Substitutions in a minibinder against an ASCH domain-containing protein

The target is an ASCH domain-containing protein from Eubacteriales: MNHEMGLYPENFETVKSGQKRRKYRLYDEKRQNIRPGDTITFYNTESNKRVTVLVESLHIYGDFKTCYQDFWEEDFADRGITVEQLVQDTYRGWWSKEKEETYGCVVIKFKPL

The starting minibinder is: MNMEFIKEAKALVKRGASEDELIQLVKKHYGGDPEAFLEFVMELKKNGYYELFEIFLEIYKKRQSLF

Modelled complex:
Amino acid sequence: MNHEMGLYPENFETVKSGQKRRKYRLYDEKRQNIRPGDTITFYNTESNKRVTVLVESLHIYGDFKTCYQDFWEEDFADRGITVEQLVQDTYRGWWSKEKEETYGCVVIKFKPL
Amino acid sequence: MNMEFIKEAKALVKRGASEDELIQLVKKHYGGDPEAFLEFVMELKKNGYYELFEIFLEIYKKRQSLF
């Protein structure tokens, strides 16, 4: 199955270049439809350029803390913040603790086609 | 177009609402769905809501860098 996602141009370029290999999201109903072997077509929301990636695996967690801890060295260690700070920023920004408790979170690992 | 968001956003901006209040409005309407919110922010630009576009694009950018 192919999924489509819009990205801001800077994020689109990191996916197109192959630098970005993982996305961190609430495991809501929309993300629950994504499976290994599916494709994701990302599009640049300004230019409408597109890149398609292959979903390698999904890693599901009960909370963002354990999720971020498992991928800390890969994606977060160089930011100059703690796991606790990133979790609080997540709750402040996008996903409430209530939504985390309802849905959990997912790491979607992908690679260039 | 989400006109309810626009009406509420204009009211908040007019009274000098905090960034946290603006974030709560985003969470109310988009339930923490960054892709849906980005699509809406780009619609603001396309439809001439330039002040709201600049404000909410900055909120998006500050939050999306967390993941």
């Amino acid at each position: 199955m192919n999924h489509e996602m819009g990205l801001y141009p800077e994020n689109f370029e990191t996916v197109k270049s192959g630098q970005k290999r993982r996305k961190y999201r609430l495991y809501d109903e929309k993300r629950q439809n994504i499976r290994p072997g599916d494709t994701i077509t990302f599009y640049n929301t300004e230019s409408n350029k597109r890149v398609t990636v292959l979903v390698e695996s999904l890693h599901i967690y009960g909370d963002f803390k354990t999720c971020y801890q498992d991928f800390w060295e890969e994606d977060f260690a160089d930011r100059g913040i703690t796991v606790e700070q990133l979790v609080q920023d997540t709750y402040r920004g996008w996903w409430s603790k209530e939504k985390e408790e309802t849905y959990g979170c997912v790491v979607i690992k992908f690679k260039p086609l | 177009m989400n006109m309810e968001f626009i009406k509420e956003a204009k009211a908040l901006v007019k009274r000098g609402a905090s960034e946290d209040e603006l974030i709560q409005l985003v969470k109310k309407h988009y339930g923490g769905d960054p892709e849906a919110f980005l699509e809406f922010v780009m619609e603001l630009k396309k439809n001439g809501y330039y002040e709201l576009f600049e404000i909410f694009l900055e909120i998006y950018k500050k939050r999306q860098s967390l993941f």

All structures and binding effects described here come from computation, not measurement.

The predicted affinity conferred by p.Gln64Thr roughly equals that of the starting design, our initial reference. In binder helix 4, Gln64 hydrogen-bonds to target Asn11, whereas the shorter threonine only grazes Asn11 and Trp94. That hydrogen bond seems to contribute little, and the reference stands.

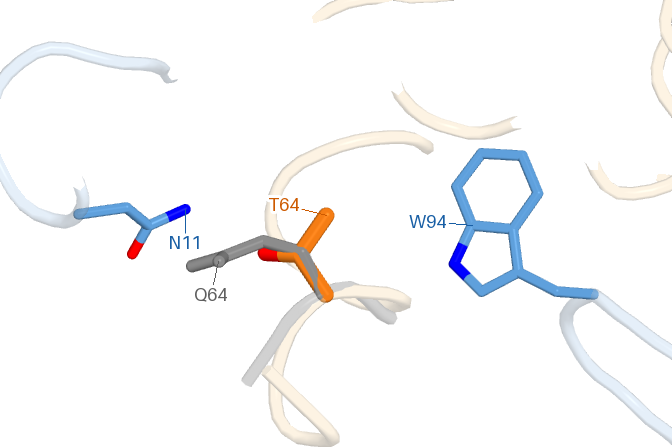
Binder p.Gln64Thr beside target Asn11 and Trp94, with the old side chain gray, the new one orange and target residues blue. Throughout, dashed lines are the polar contacts of just the one model drawn; some don't hold up in repeat predictions, and the text doesn't count them.

Applied to the reference, p.Glu35Tyr is predicted to disfavor binding. Glu35, in binder helix 3, rests against target Met5 and forms salt bridges with Arg25 and Arg31. The tyrosine cannot be placed reliably, but losing a negative charge beside these arginines is a likely cause.

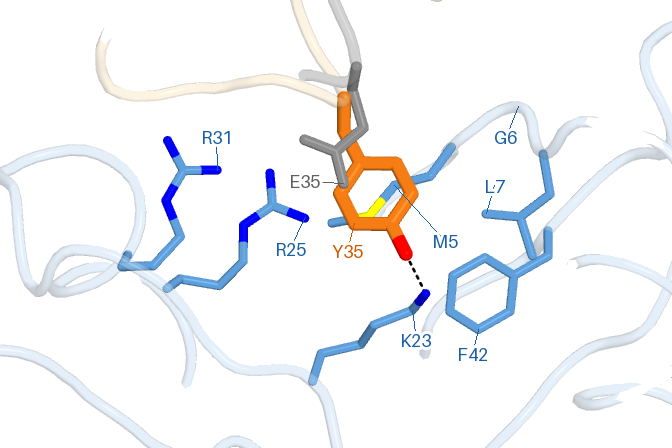
Binder p.Glu35Tyr with target Met5, Arg25 and Arg31.

Against the target, the p.Ile23Val mutant is expected to perform on a par with the reference. Either side chain in binder helix 2 merely brushes target Arg92 and Gly93, so trimming a carbon changes little at the interface.

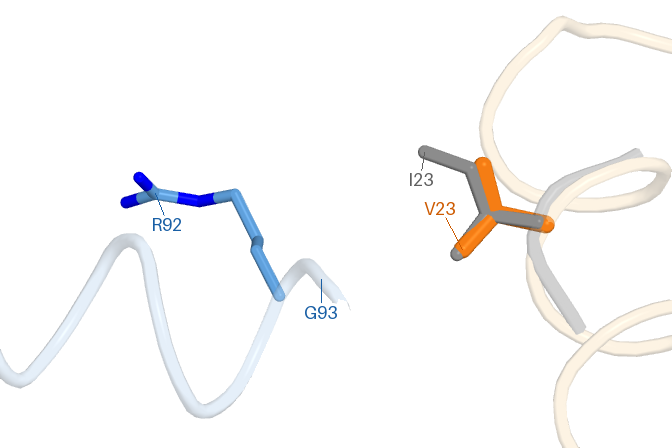
Binder p.Ile23Val near target Arg92 and Gly93.

The computed affinity with p.Glu39Asp about matches that of the reference. Although shorter, aspartate preserves the hydrogen bond from binder helix 3 to target Tyr43. Elsewhere, binder Leu66 loses its packing against target Leu86 at no apparent cost.

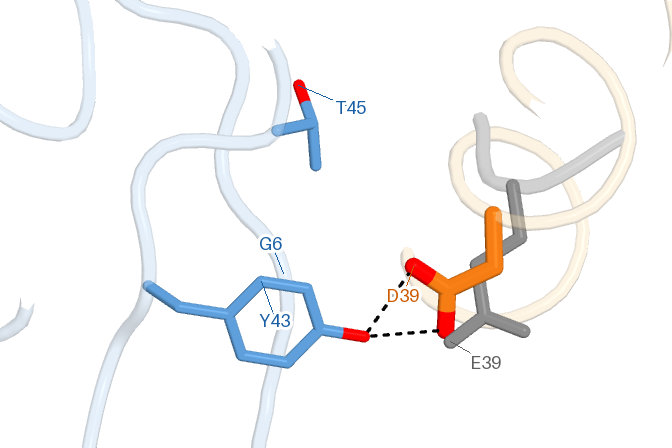
Binder p.Glu39Asp with target Gly6, Tyr43 and Thr45.

Introduced into the reference, p.Leu66Pro is essentially neutral for modelled binding. At the end of binder helix 4, proline keeps leucine's backbone hydrogen bond to target Arg79 and its contact with Leu86, but gives up Asp89. Other contacts rearrange, with gains and losses that may cancel.

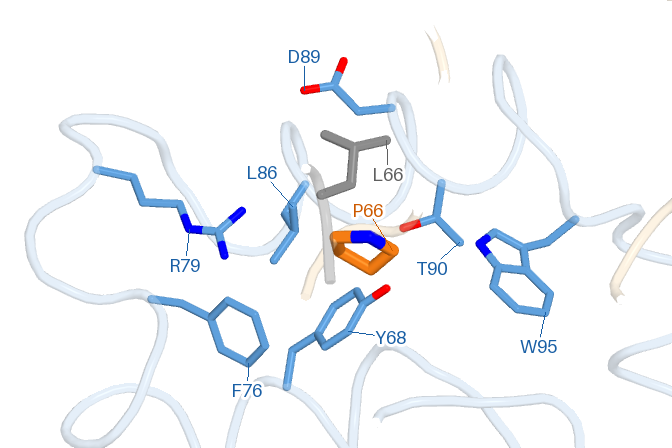
Binder p.Leu66Pro with target Arg79, Leu86 and Asp89.

The p.Pro34Val form is predicted to bind about as well as the reference. Pro34, early in binder helix 3, lies against target Trp94 and Trp95. Valine, also small and nonpolar, keeps those contacts and reaches target Arg25, without evident benefit.

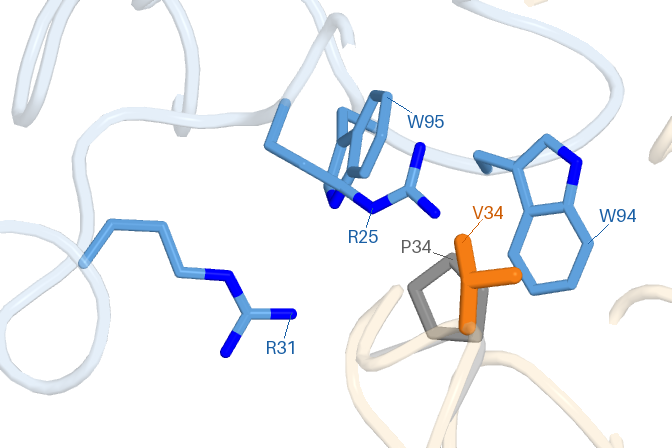
Binder p.Pro34Val beside target Arg25, Trp94 and Trp95.

The predicted affinity conferred by p.Glu35Phe trails that of the reference, still the starting design. As with tyrosine, the ring's placement is uncertain. Neither aromatic residue can replace the salt bridges to target Arg25 and Arg31, which suggests that this basic patch prefers a carboxylate to bulk.

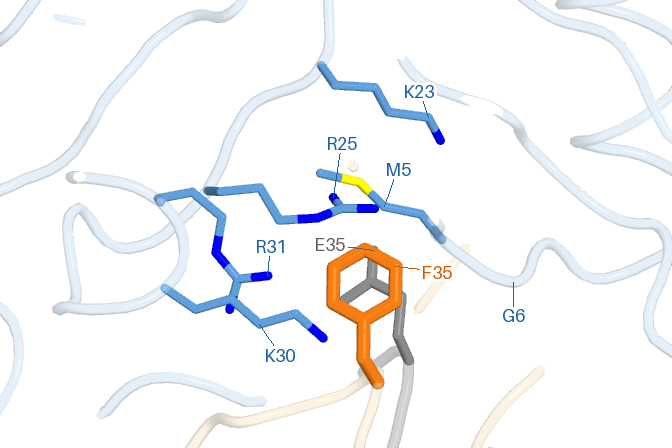
Binder p.Glu35Phe with target Met5, Arg25 and Arg31.

Applied to the reference, p.Arg63Leu favors predicted binding. In binder helix 4, leucine retains arginine's packing against target Gly93 and Trp94, though the backbone hydrogen bond to Trp94 goes. Meanwhile binder Lys27 gains packing and a hydrogen bond to the backbone of target Gly93, and binder Phe67 meets target Tyr68. Binder Tyr60 and Gln64 lose their respective interactions with target Tyr8 and Asn11. A nonpolar side chain may suit the tryptophan while removing positive charge near a basic surface. This mutant becomes the reference.

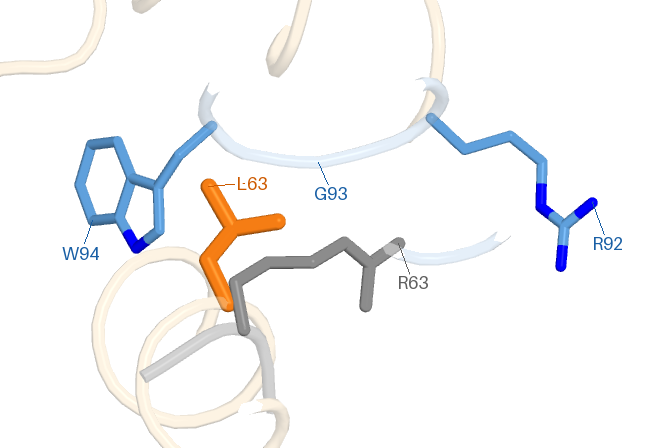
Binder p.Arg63Leu with target Arg92, Gly93 and Trp94.

Against the target, the p.Leu57Ile form is computed to outperform the new reference. Both isomers pack from binder helix 4 onto target Tyr8, but with isoleucine, binder Met42 also reaches that ring and binder Lys45 forms a salt bridge with target Glu46. Binder Phe67 loses contact with target Thr90. The different branching may help helix 3 settle against the target, and Ile57 is carried forward with Leu63.

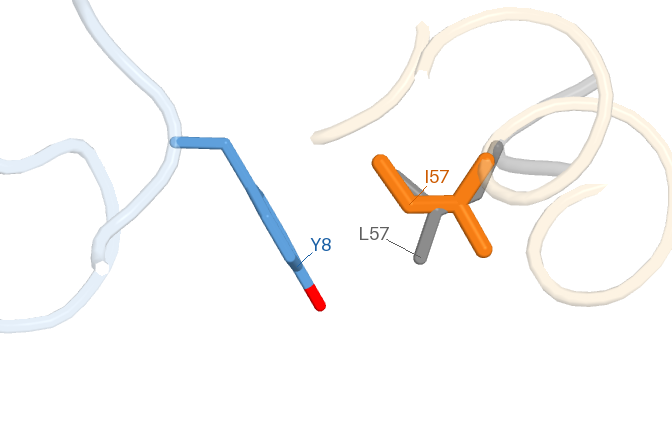
Binder p.Leu57Ile beside target Tyr8.

The modelled affinity conferred by p.Gln64Glu far exceeds that of the reference. In this background, binder Gln64 only skims target Asn11, Lys23, Arg25 and Trp94. Glutamate has nearly the same shape but forms salt bridges with Lys23 and Arg25, so charge complementarity is the likely explanation, something the neutral threonine tried earlier cannot offer. Glu64 joins the reference.

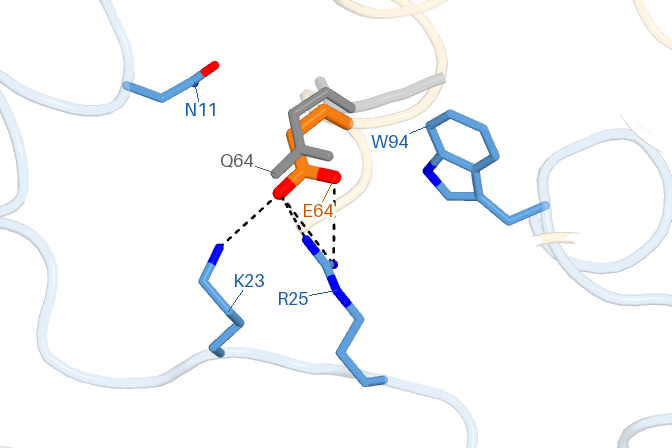
Binder p.Gln64Glu with target Asn11, Lys23, Arg25 and Trp94.

In this reference, p.Phe53Ile is expected to weaken binding. Phe53, in binder helix 4, makes only glancing contact with target Tyr8, and isoleucine has no persistent target contact. Binder Met42 also loses its packing against target Glu46, although other contacts appear. The ring may support the surrounding binder residues, but the contacts do not settle this.

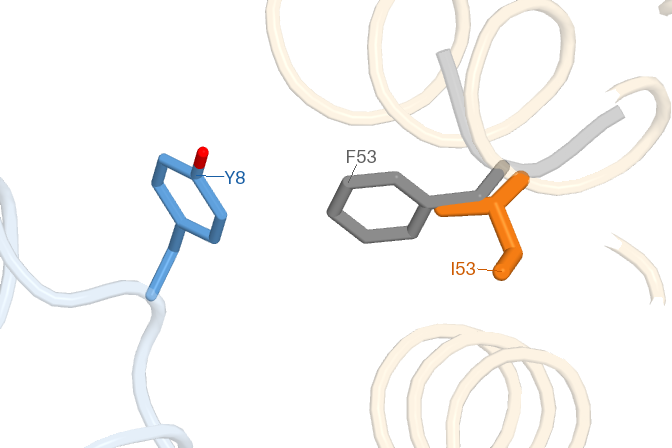
Binder p.Phe53Ile near target Tyr8.

The p.Glu19Ala mutant performs on a par with the reference in the predictions. Neither residue at this site in binder helix 2 consistently touches the target, so the charge here appears dispensable.

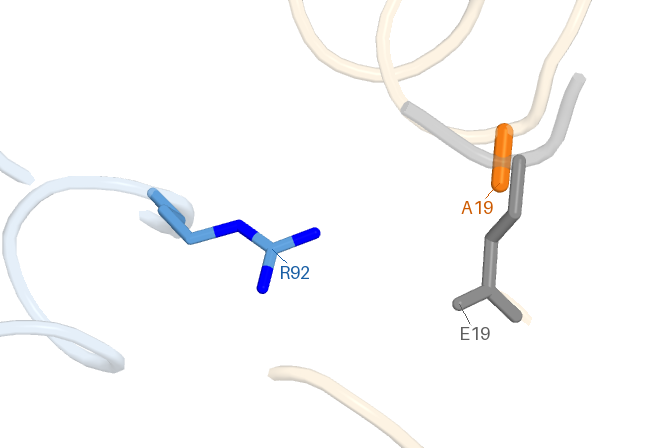
Binder p.Glu19Ala with target Arg92.

The computed affinity with p.Leu38Glu falls far below that of the reference. Leu38, in binder helix 3, nestles against target Leu7, Tyr8 and Thr45. Glutamate still touches Leu7 and Tyr8 and even hydrogen-bonds to the Tyr8 backbone, but this probably cannot repay the cost of stripping water from a charge in a largely nonpolar site. The salt bridge from binder Glu64 to target Lys23 is also lost, with binder Glu35 pairing with that lysine instead.

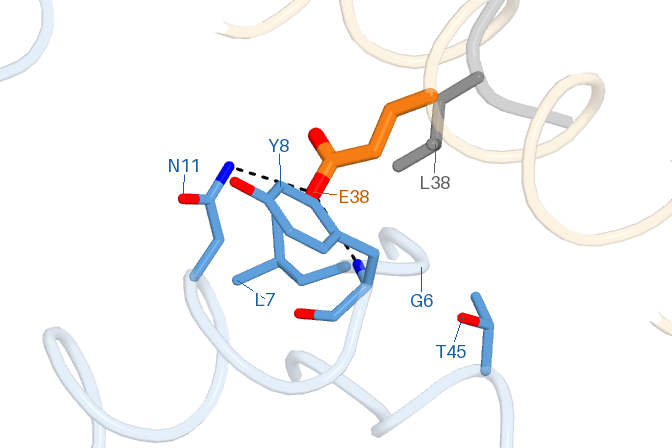
Binder p.Leu38Glu with target Leu7, Tyr8 and Thr45.

Applied to the reference, p.Tyr60Phe disfavors modelled binding. Either ring in binder helix 4 lies against target Trp94, and no contact is lost. The hydroxyl seems to matter, though the contacts do not show why.

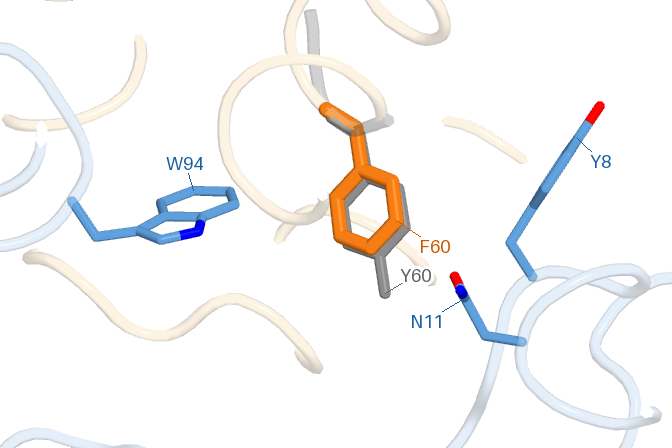
Binder p.Tyr60Phe beside target Tyr8, Asn11 and Trp94.

Against the target, the p.Glu64Asp form is predicted to fare worse than the reference. Aspartate keeps the salt bridge to target Arg25 and adds a hydrogen bond to Asn11, but no longer pairs with Lys23. Reach seems to count alongside charge, with glutamate's extra methylene letting it span the basic pair.

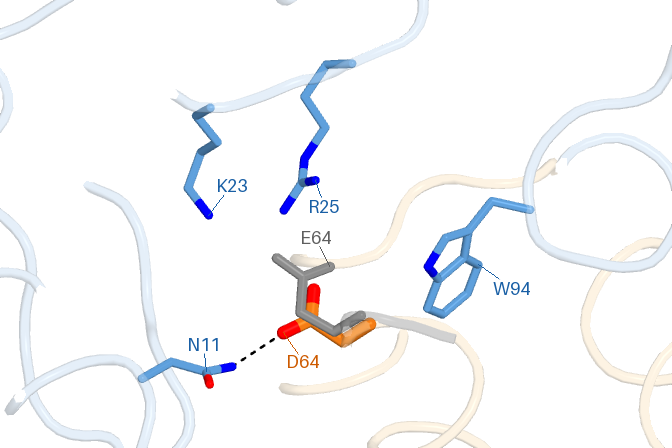
Binder p.Glu64Asp with target Asn11, Lys23 and Arg25.

The expected affinity conferred by p.Phe67Met is about that of the reference, which stays unchanged. At the binder's C-terminus, methionine keeps the backbone hydrogen bond to target Lys20 and the packing against Tyr24, Tyr68 and Trp95, while trading Trp94 for Phe76 and Thr90. This aromatic pocket apparently accepts a flexible hydrophobic chain as readily as a ring.

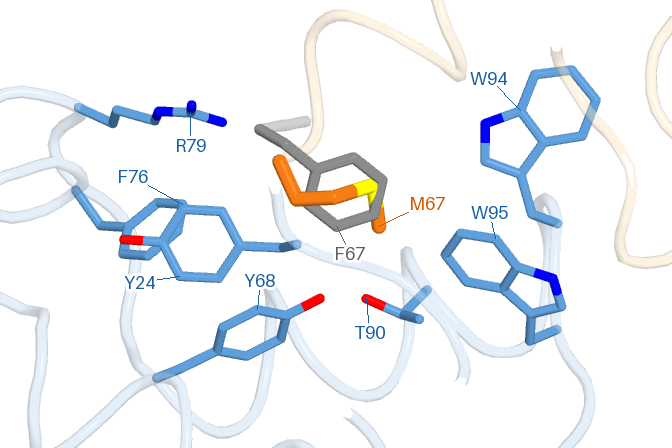
Binder p.Phe67Met among target Tyr24, Tyr68, Phe76, Thr90, Trp94 and Trp95.

The best design overall carries p.Leu57Ile/p.Arg63Leu/p.Gln64Glu and is predicted to bind far better than the start: MNMEFIKEAKALVKRGASEDELIQLVKKHYGGDPEAFLEFVMELKKNGYYELFEIFIEIYKKLESLF

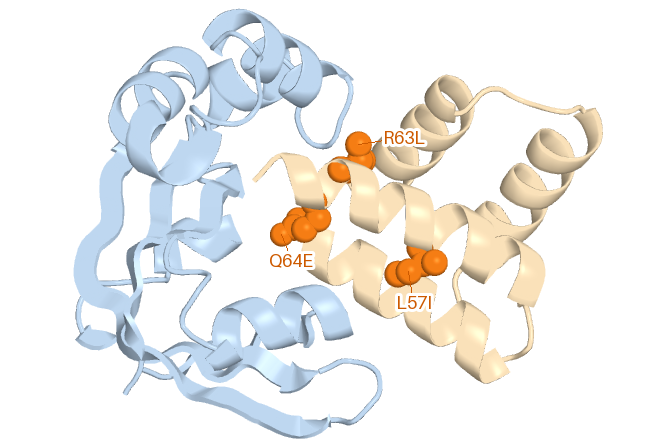
The whole final complex, with the target pale blue, the binder pale orange and the side chains of binder Ile57, Leu63 and Glu64 as orange spheres.

The predictions favor a binder that meets this target's basic patch with well-placed carboxylates: Glu35 facing target Arg25 and Arg31, and Glu64 facing target Lys23 and Arg25. They also favor nonpolar cover for its aromatic residues. Binder Leu38, Met42 and Ile57 gather around target Tyr8, while binder Pro34, Phe37, Tyr60, Leu63 and Phe67 surround target Trp94. Isoleucine is preferred to leucine at binder position 57, and leucine to arginine at 63, whereas valine at 34 and methionine at 67 serve about as well as the originals.

In the binder, the predictions argue most strongly against a negative charge at position 38. They also advise against aromatic rings at 35, a neutral or shortened side chain at 64, isoleucine in place of Phe53, and removing the hydroxyl of Tyr60.